The target was an acyl carrier protein from Streptomyces.

Target sequence: MTDDLTSPLPVMAPDAALAILTDREAGTDAELMRGAALVHLTALVRQGLELDATEDVPADVPVDQLGVDSLLALEIGDHVFDATGAVLTVEDVARRPTLGGLAALIVADLRKQRPT

Starting minibinder sequence: SEEEIRRRLEELSGRLRRLMRMIVEMQLRRMEENPGEAEAIAERLINFLDKLRGATEEEGRKLIREYLEAEQ

All structures and effects described here were computed, and none was measured by experiment.

The first step introduced Leu68Asp in helix 4 of the binder, and predicted engagement with the target faded sharply. Leu68 had rested against the target's Ser70 and Leu74, whereas the aspartate variant could not be placed reliably on the target. The likely cause was the cost of burying a charged carboxylate against a leucine, which offers nothing to replace the water it sheds. The starting design remained the running best.

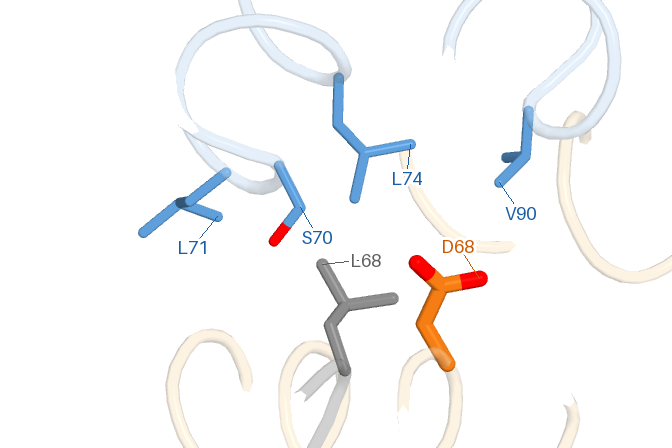
Leu68Asp beside target Ser70, Leu71, Leu74 and Val90, with the old side chain in gray, the new one in orange and target residues in blue. The close-ups each come from a single predicted structure, whose polar contacts are dashed; the description keeps to bonds found in a majority of the models.

The variant combining Arg15Asp, Arg18Ile and Met26Arg, all in helix 2, was predicted to associate far less readily than the running best. Arg15 had grazed the target's Asp78 and His79, Arg18 had formed a salt bridge with that same aspartate, and Met26 had covered target Val90. No dependable binding arrangement emerged. Losing the ion pair, bringing like charges together and setting a charge against valine could each have contributed.

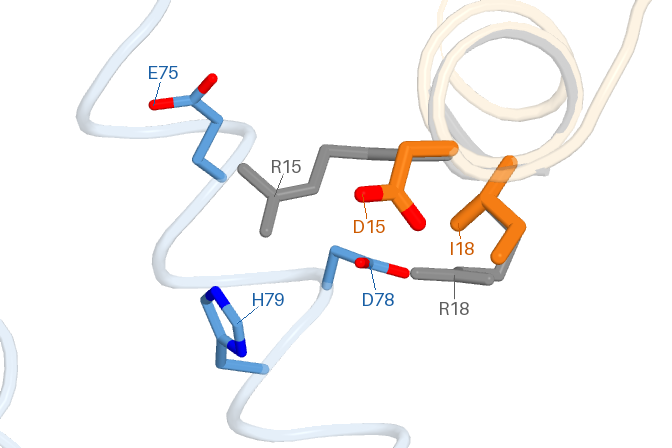
Arg18Ile and Arg15Asp near target Glu75, Asp78 and His79, with the variant laid onto the earlier design's pose.

With Arg15Asn, Met26Ala and Arg29His in place in helix 2, the modelled binder underperformed the running best. Its position on the target became uncertain, so only the old contacts offered clues. Alanine was probably too short to cover target Val90 as Met26 had, and histidine, mostly neutral, was a poor substitute for Arg29 in its salt bridge with target Glu91. The effect of Asn15 could not be separated from these.

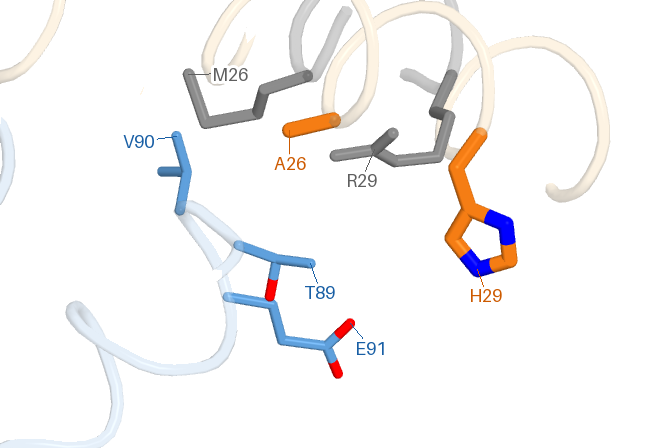
Met26Ala and Arg29His with target Thr89, Val90 and Glu91.

Introducing Glu11Lys in helix 1 left predicted binding essentially intact. Neither side chain kept up a contact with the target, which plausibly explained why a full charge reversal mattered so little. The mutation was not carried forward.

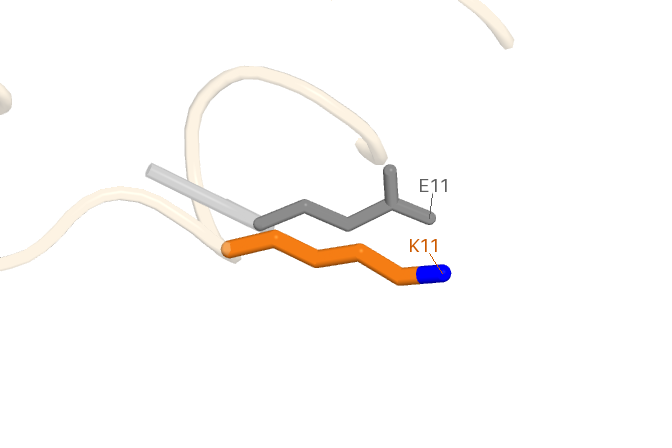
Glu11Lys on the binder, with no target residue close enough to be drawn.

When Glu25Asp and Glu32Arg were engineered into helix 2, the binder became a tighter predicted partner. Neither position touched the target consistently before or after, so the contacts did not explain the gain. A more positive charge might have suited the acidic target, although the same reversal at position 11 had made no clear difference. Both mutations entered the running best.

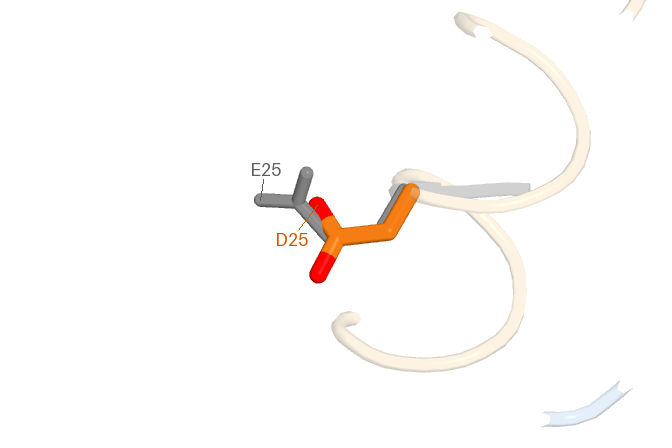
Glu25Asp on the binder, with no target residue within drawing range.

The next step combined Met20Ala and Arg21Gln in helix 2 with Arg53Glu in a loop, and computed engagement intensified. None of these side chains, old or new, made a lasting contact with the target, leaving the cause unresolved. Since this step made the binder more negative, overall charge could not account for both this gain and the previous one. All three mutations were kept.

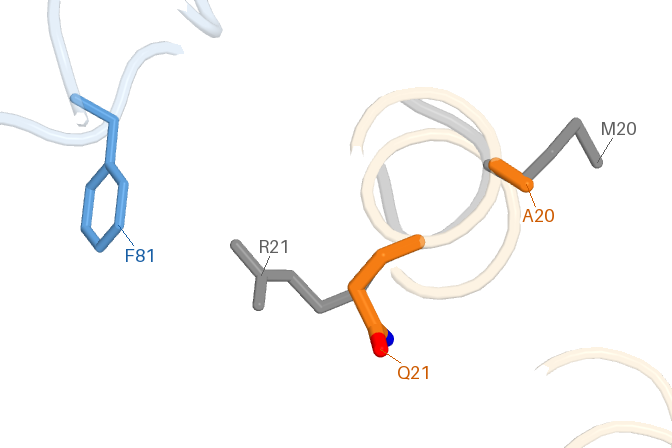
Arg21Gln and Met20Ala with target Phe81.

A variant carrying Met22Leu in helix 2 and Phe48Leu in helix 3 was predicted to associate much less readily than the running best. Met22 had lain across the target's Leu74 and Gly77, but leucine reached only Leu74, and the binder's Ile64 also lost contact with target Leu71. Flexible, unbranched methionine may have fitted the space over the glycine better. Position 48 had no sustained target contact in either form, though shrinking it could have disturbed the binder's own packing. Neither mutation was kept.

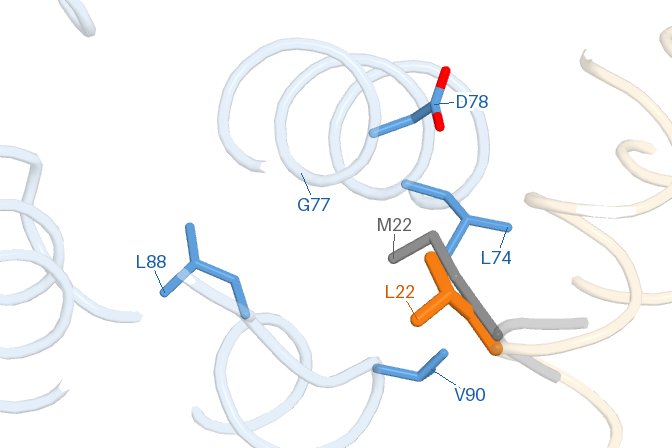
Met22Leu among target Leu74, Gly77, Asp78, Leu88 and Val90.

With Leu19Tyr, Met26Arg and Phe48Leu in place, the modelled binder fell far short of the running best. In helix 2, Tyr19 retained leucine's contacts with target Leu74 and Glu75 and added Asp78. Arg26 still met target Val90 but lost methionine's contact with Glu91, forming no salt bridge despite the opposite charges. Leu48 again stayed out of the interface. The wider reach of tyrosine did not rescue the combination, and no single mutation could be blamed.

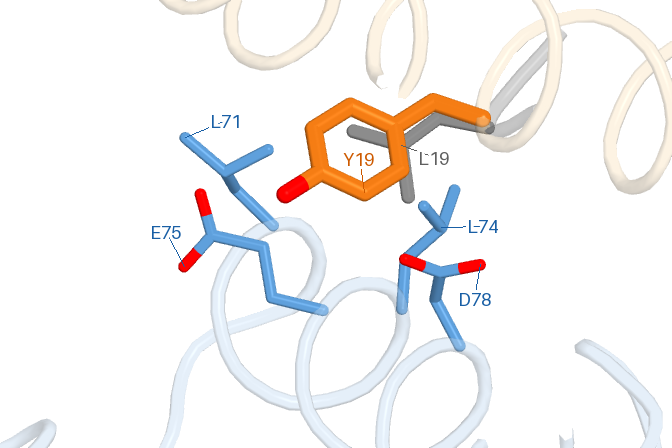
Leu19Tyr facing target Leu71, Leu74, Glu75 and Asp78.

Introducing Leu19Tyr and Met26Arg with Ile23Leu, also in helix 2, greatly lowered predicted binding. Leu19 and Ile23 had both pressed against target Leu74, and Met26 against target Val90 and Glu91, but the variant found no well-defined position. Two heavy losses now shared Tyr19 and Arg26, suggesting that at least one of these larger, more polar side chains fitted poorly, although neither was tested alone.

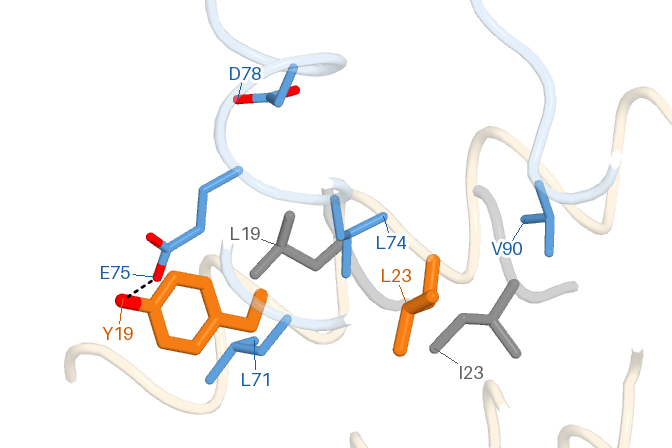
Leu19Tyr and Ile23Leu with target Leu71, Leu74, Glu75, Asp78 and Val90.

When Ile64Met alone was built into helix 4, the binder became a far looser predicted partner. Both side chains lay against target Leu71, so the contacts by themselves gave no explanation. Compact, branched isoleucine may have supplied a firm shape that the more mobile methionine could not reproduce. Hydrophobic character alone was apparently insufficient here.

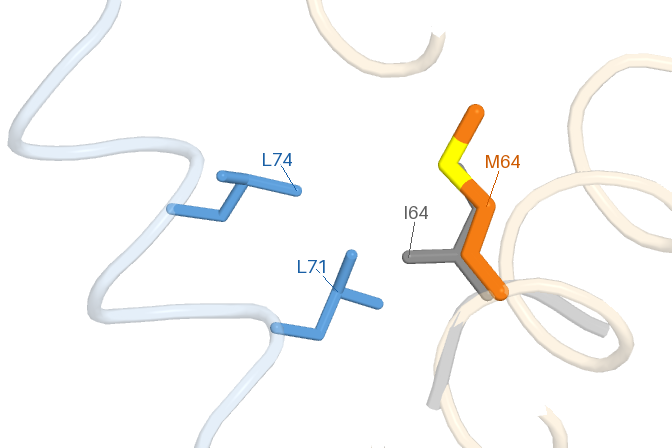
Ile64Met next to target Leu71 and Leu74.

The following step joined Met22His in helix 2 to Arg61Ile and Glu69Phe in helix 4, and computed engagement faded severely. Met22 had covered target Leu74 and Gly77, while Arg61 had leaned on target Leu71 and paired with Glu75. The binder's Glu69 had held no regular contact. The variant yielded no trustworthy complex, plausibly because histidine brought a polar ring to a nonpolar patch and isoleucine could not preserve the salt bridge.

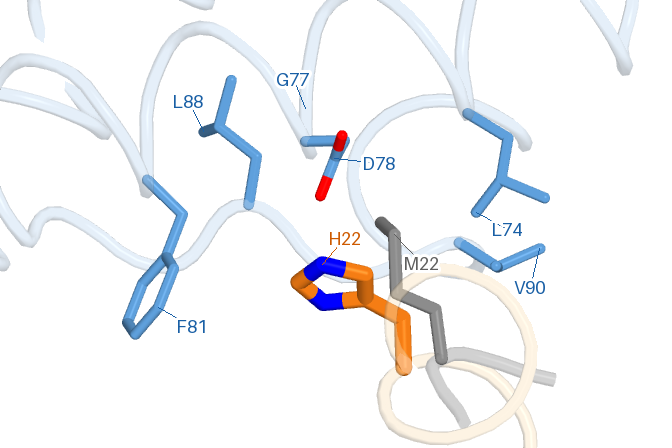
Met22His with target Leu74, Gly77, Asp78, Phe81, Leu88 and Val90.

The variant bearing Arg15Met and Arg18Phe in helix 2 was predicted to associate far less readily than the running best. Arg15 had by then been hydrogen-bonded to target His79, and Arg18 had kept its salt bridge with target Asp78. With both replaced by nonpolar residues, the binding geometry was unresolved. This was the second large loss involving Arg18, consistent with a need for positive charge opposite Asp78, though Arg15 had changed both times as well.

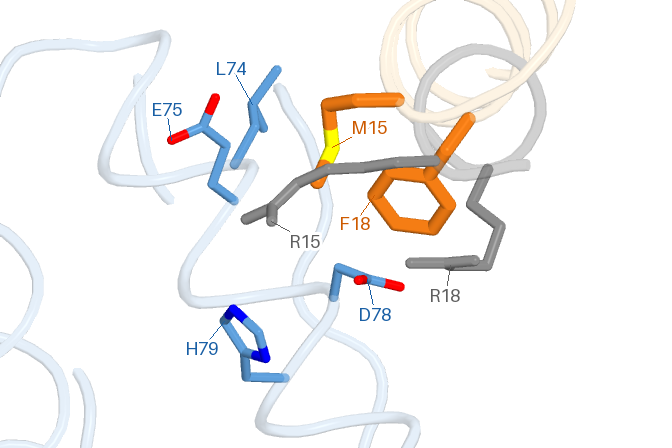
Arg18Phe and Arg15Met near target Leu74, Glu75, Asp78 and His79.

With Arg15Tyr, Met22Lys and Leu68Ile in place, the binder was predicted to underperform the running best. Position 15 traded its hydrogen bond to target His79 for a hydrogen bond and packing with Glu75. Lys22 held on to target Leu74 but lost Gly77, and Ile68 kept leucine's contact with target Ser70. Lysine's hydrocarbon stem may have partly imitated methionine while its charged tip suited the patch less well, but the three effects could not be disentangled.

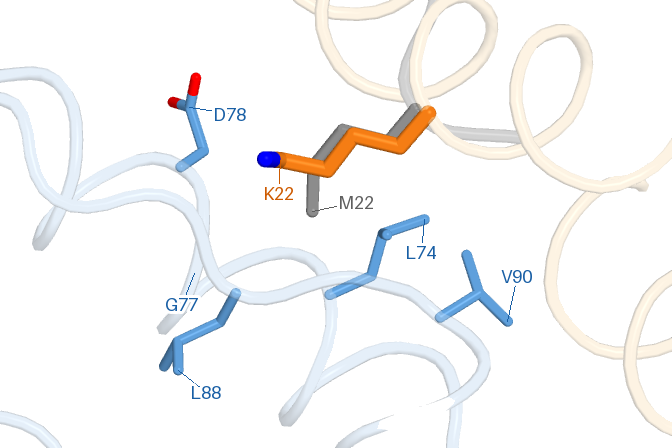
Met22Lys opposite target Leu74, Gly77, Asp78, Leu88 and Val90.

Introducing Ile23Met in helix 2 and Gln72Asp at the binder's C-terminus lowered predicted binding steeply. Met23 touched target Leu74 as isoleucine had. Gln72 had no persistent contact in the running best, and Asp72 merely brushed target Arg96. These small differences did not explain so large a loss. The resemblance to Ile64Met suggested another preference for isoleucine's shape, although a cost from Asp72 could not be excluded.

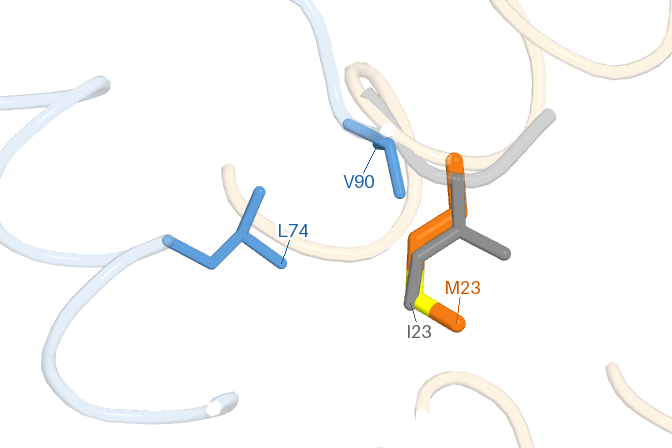
Ile23Met beside target Leu74 and Val90.

When Arg15Leu alone was engineered into helix 2, the target was predicted to find the binder a tighter partner. The hydrogen bond to target His79 disappeared and Leu15 only skimmed target Glu75 and Asp78, but the binder's Leu68 regained its contact with target Leu74. Leucine may have helped the helices settle against the target. The mutation joined the running best. It also showed that Arg15 was dispensable, which pointed toward the accompanying mutations in the earlier losses involving this position.

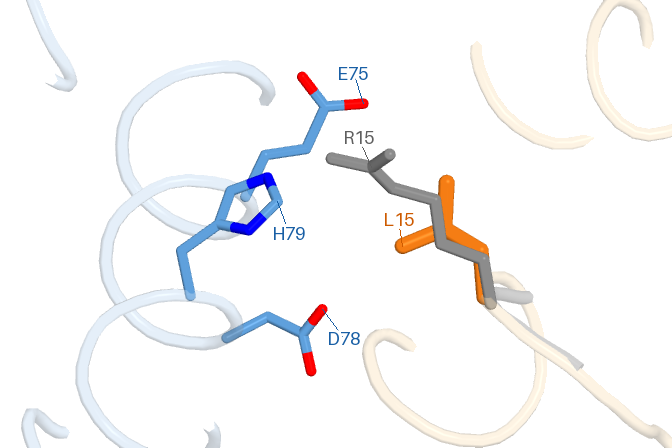
Arg15Leu with target Glu75, Asp78 and His79.

Another step paired Arg29Glu in helix 2 with Arg61Val in helix 4, and predicted engagement fell away sharply. The two arginines had formed salt bridges with target Glu91 and Glu75, respectively, and the variant had no convincing placement. Glu29 probably repelled its former partner, while valine lacked the charge to pair with Glu75 and perhaps the length to reach target Leu71. Neither mutation was retained.

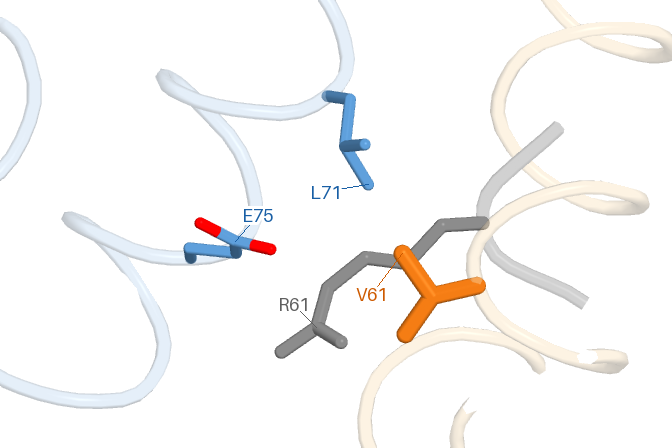
Arg61Val facing target Leu71 and Glu75.

The best design overall carried Arg15Leu, Met20Ala, Arg21Gln, Glu25Asp, Glu32Arg and Arg53Glu. It was predicted to bind far better than the starting design, and its interface was modelled with confidence.

Final sequence: SEEEIRRRLEELSGLLRRLAQMIVDMQLRRMRENPGEAEAIAERLINFLDKLEGATEEEGRKLIREYLEAEQ

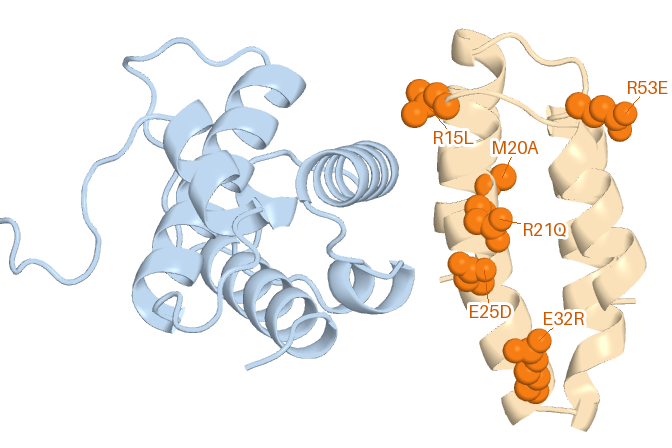
The whole final complex, with the target in pale blue, the binder in pale orange and the side chains that differ from the start as orange spheres.

Against this target, the predictions favored a closely fitted hydrophobic center supplied by helices 2 and 4 of the binder. Leu19, Met22, Ile23 and Leu68 gathered around target Leu74, Ile64 rested on target Leu71, and Met26 covered target Val90 and Glu91. Shape appeared to matter along with hydrophobicity, most clearly for the branched isoleucine at position 64. The case for methionine at 22 and 26, leucine at 19 and isoleucine at 23 rested on combined mutations.

Around that center, the favored design matched the target's carboxylates with binder arginines: Arg18 with Asp78, Arg29 with Glu91, Arg61 with Glu75 and Arg65 with Asp69. Every variant that replaced one of the first three fared worse, always alongside other mutations, and Arg65 was never varied. The binder's Gln72 added a hydrogen bond to target Ser70, though not in every model.

The predictions argued against charged or bulky polar residues in the center, especially aspartate at position 68, against removing the paired arginines, and against treating similar hydrophobic residues as interchangeable. They favored preserving that contact surface and making changes at or beyond its edge, with leucine at position 15 the one gain traceable to a single mutation.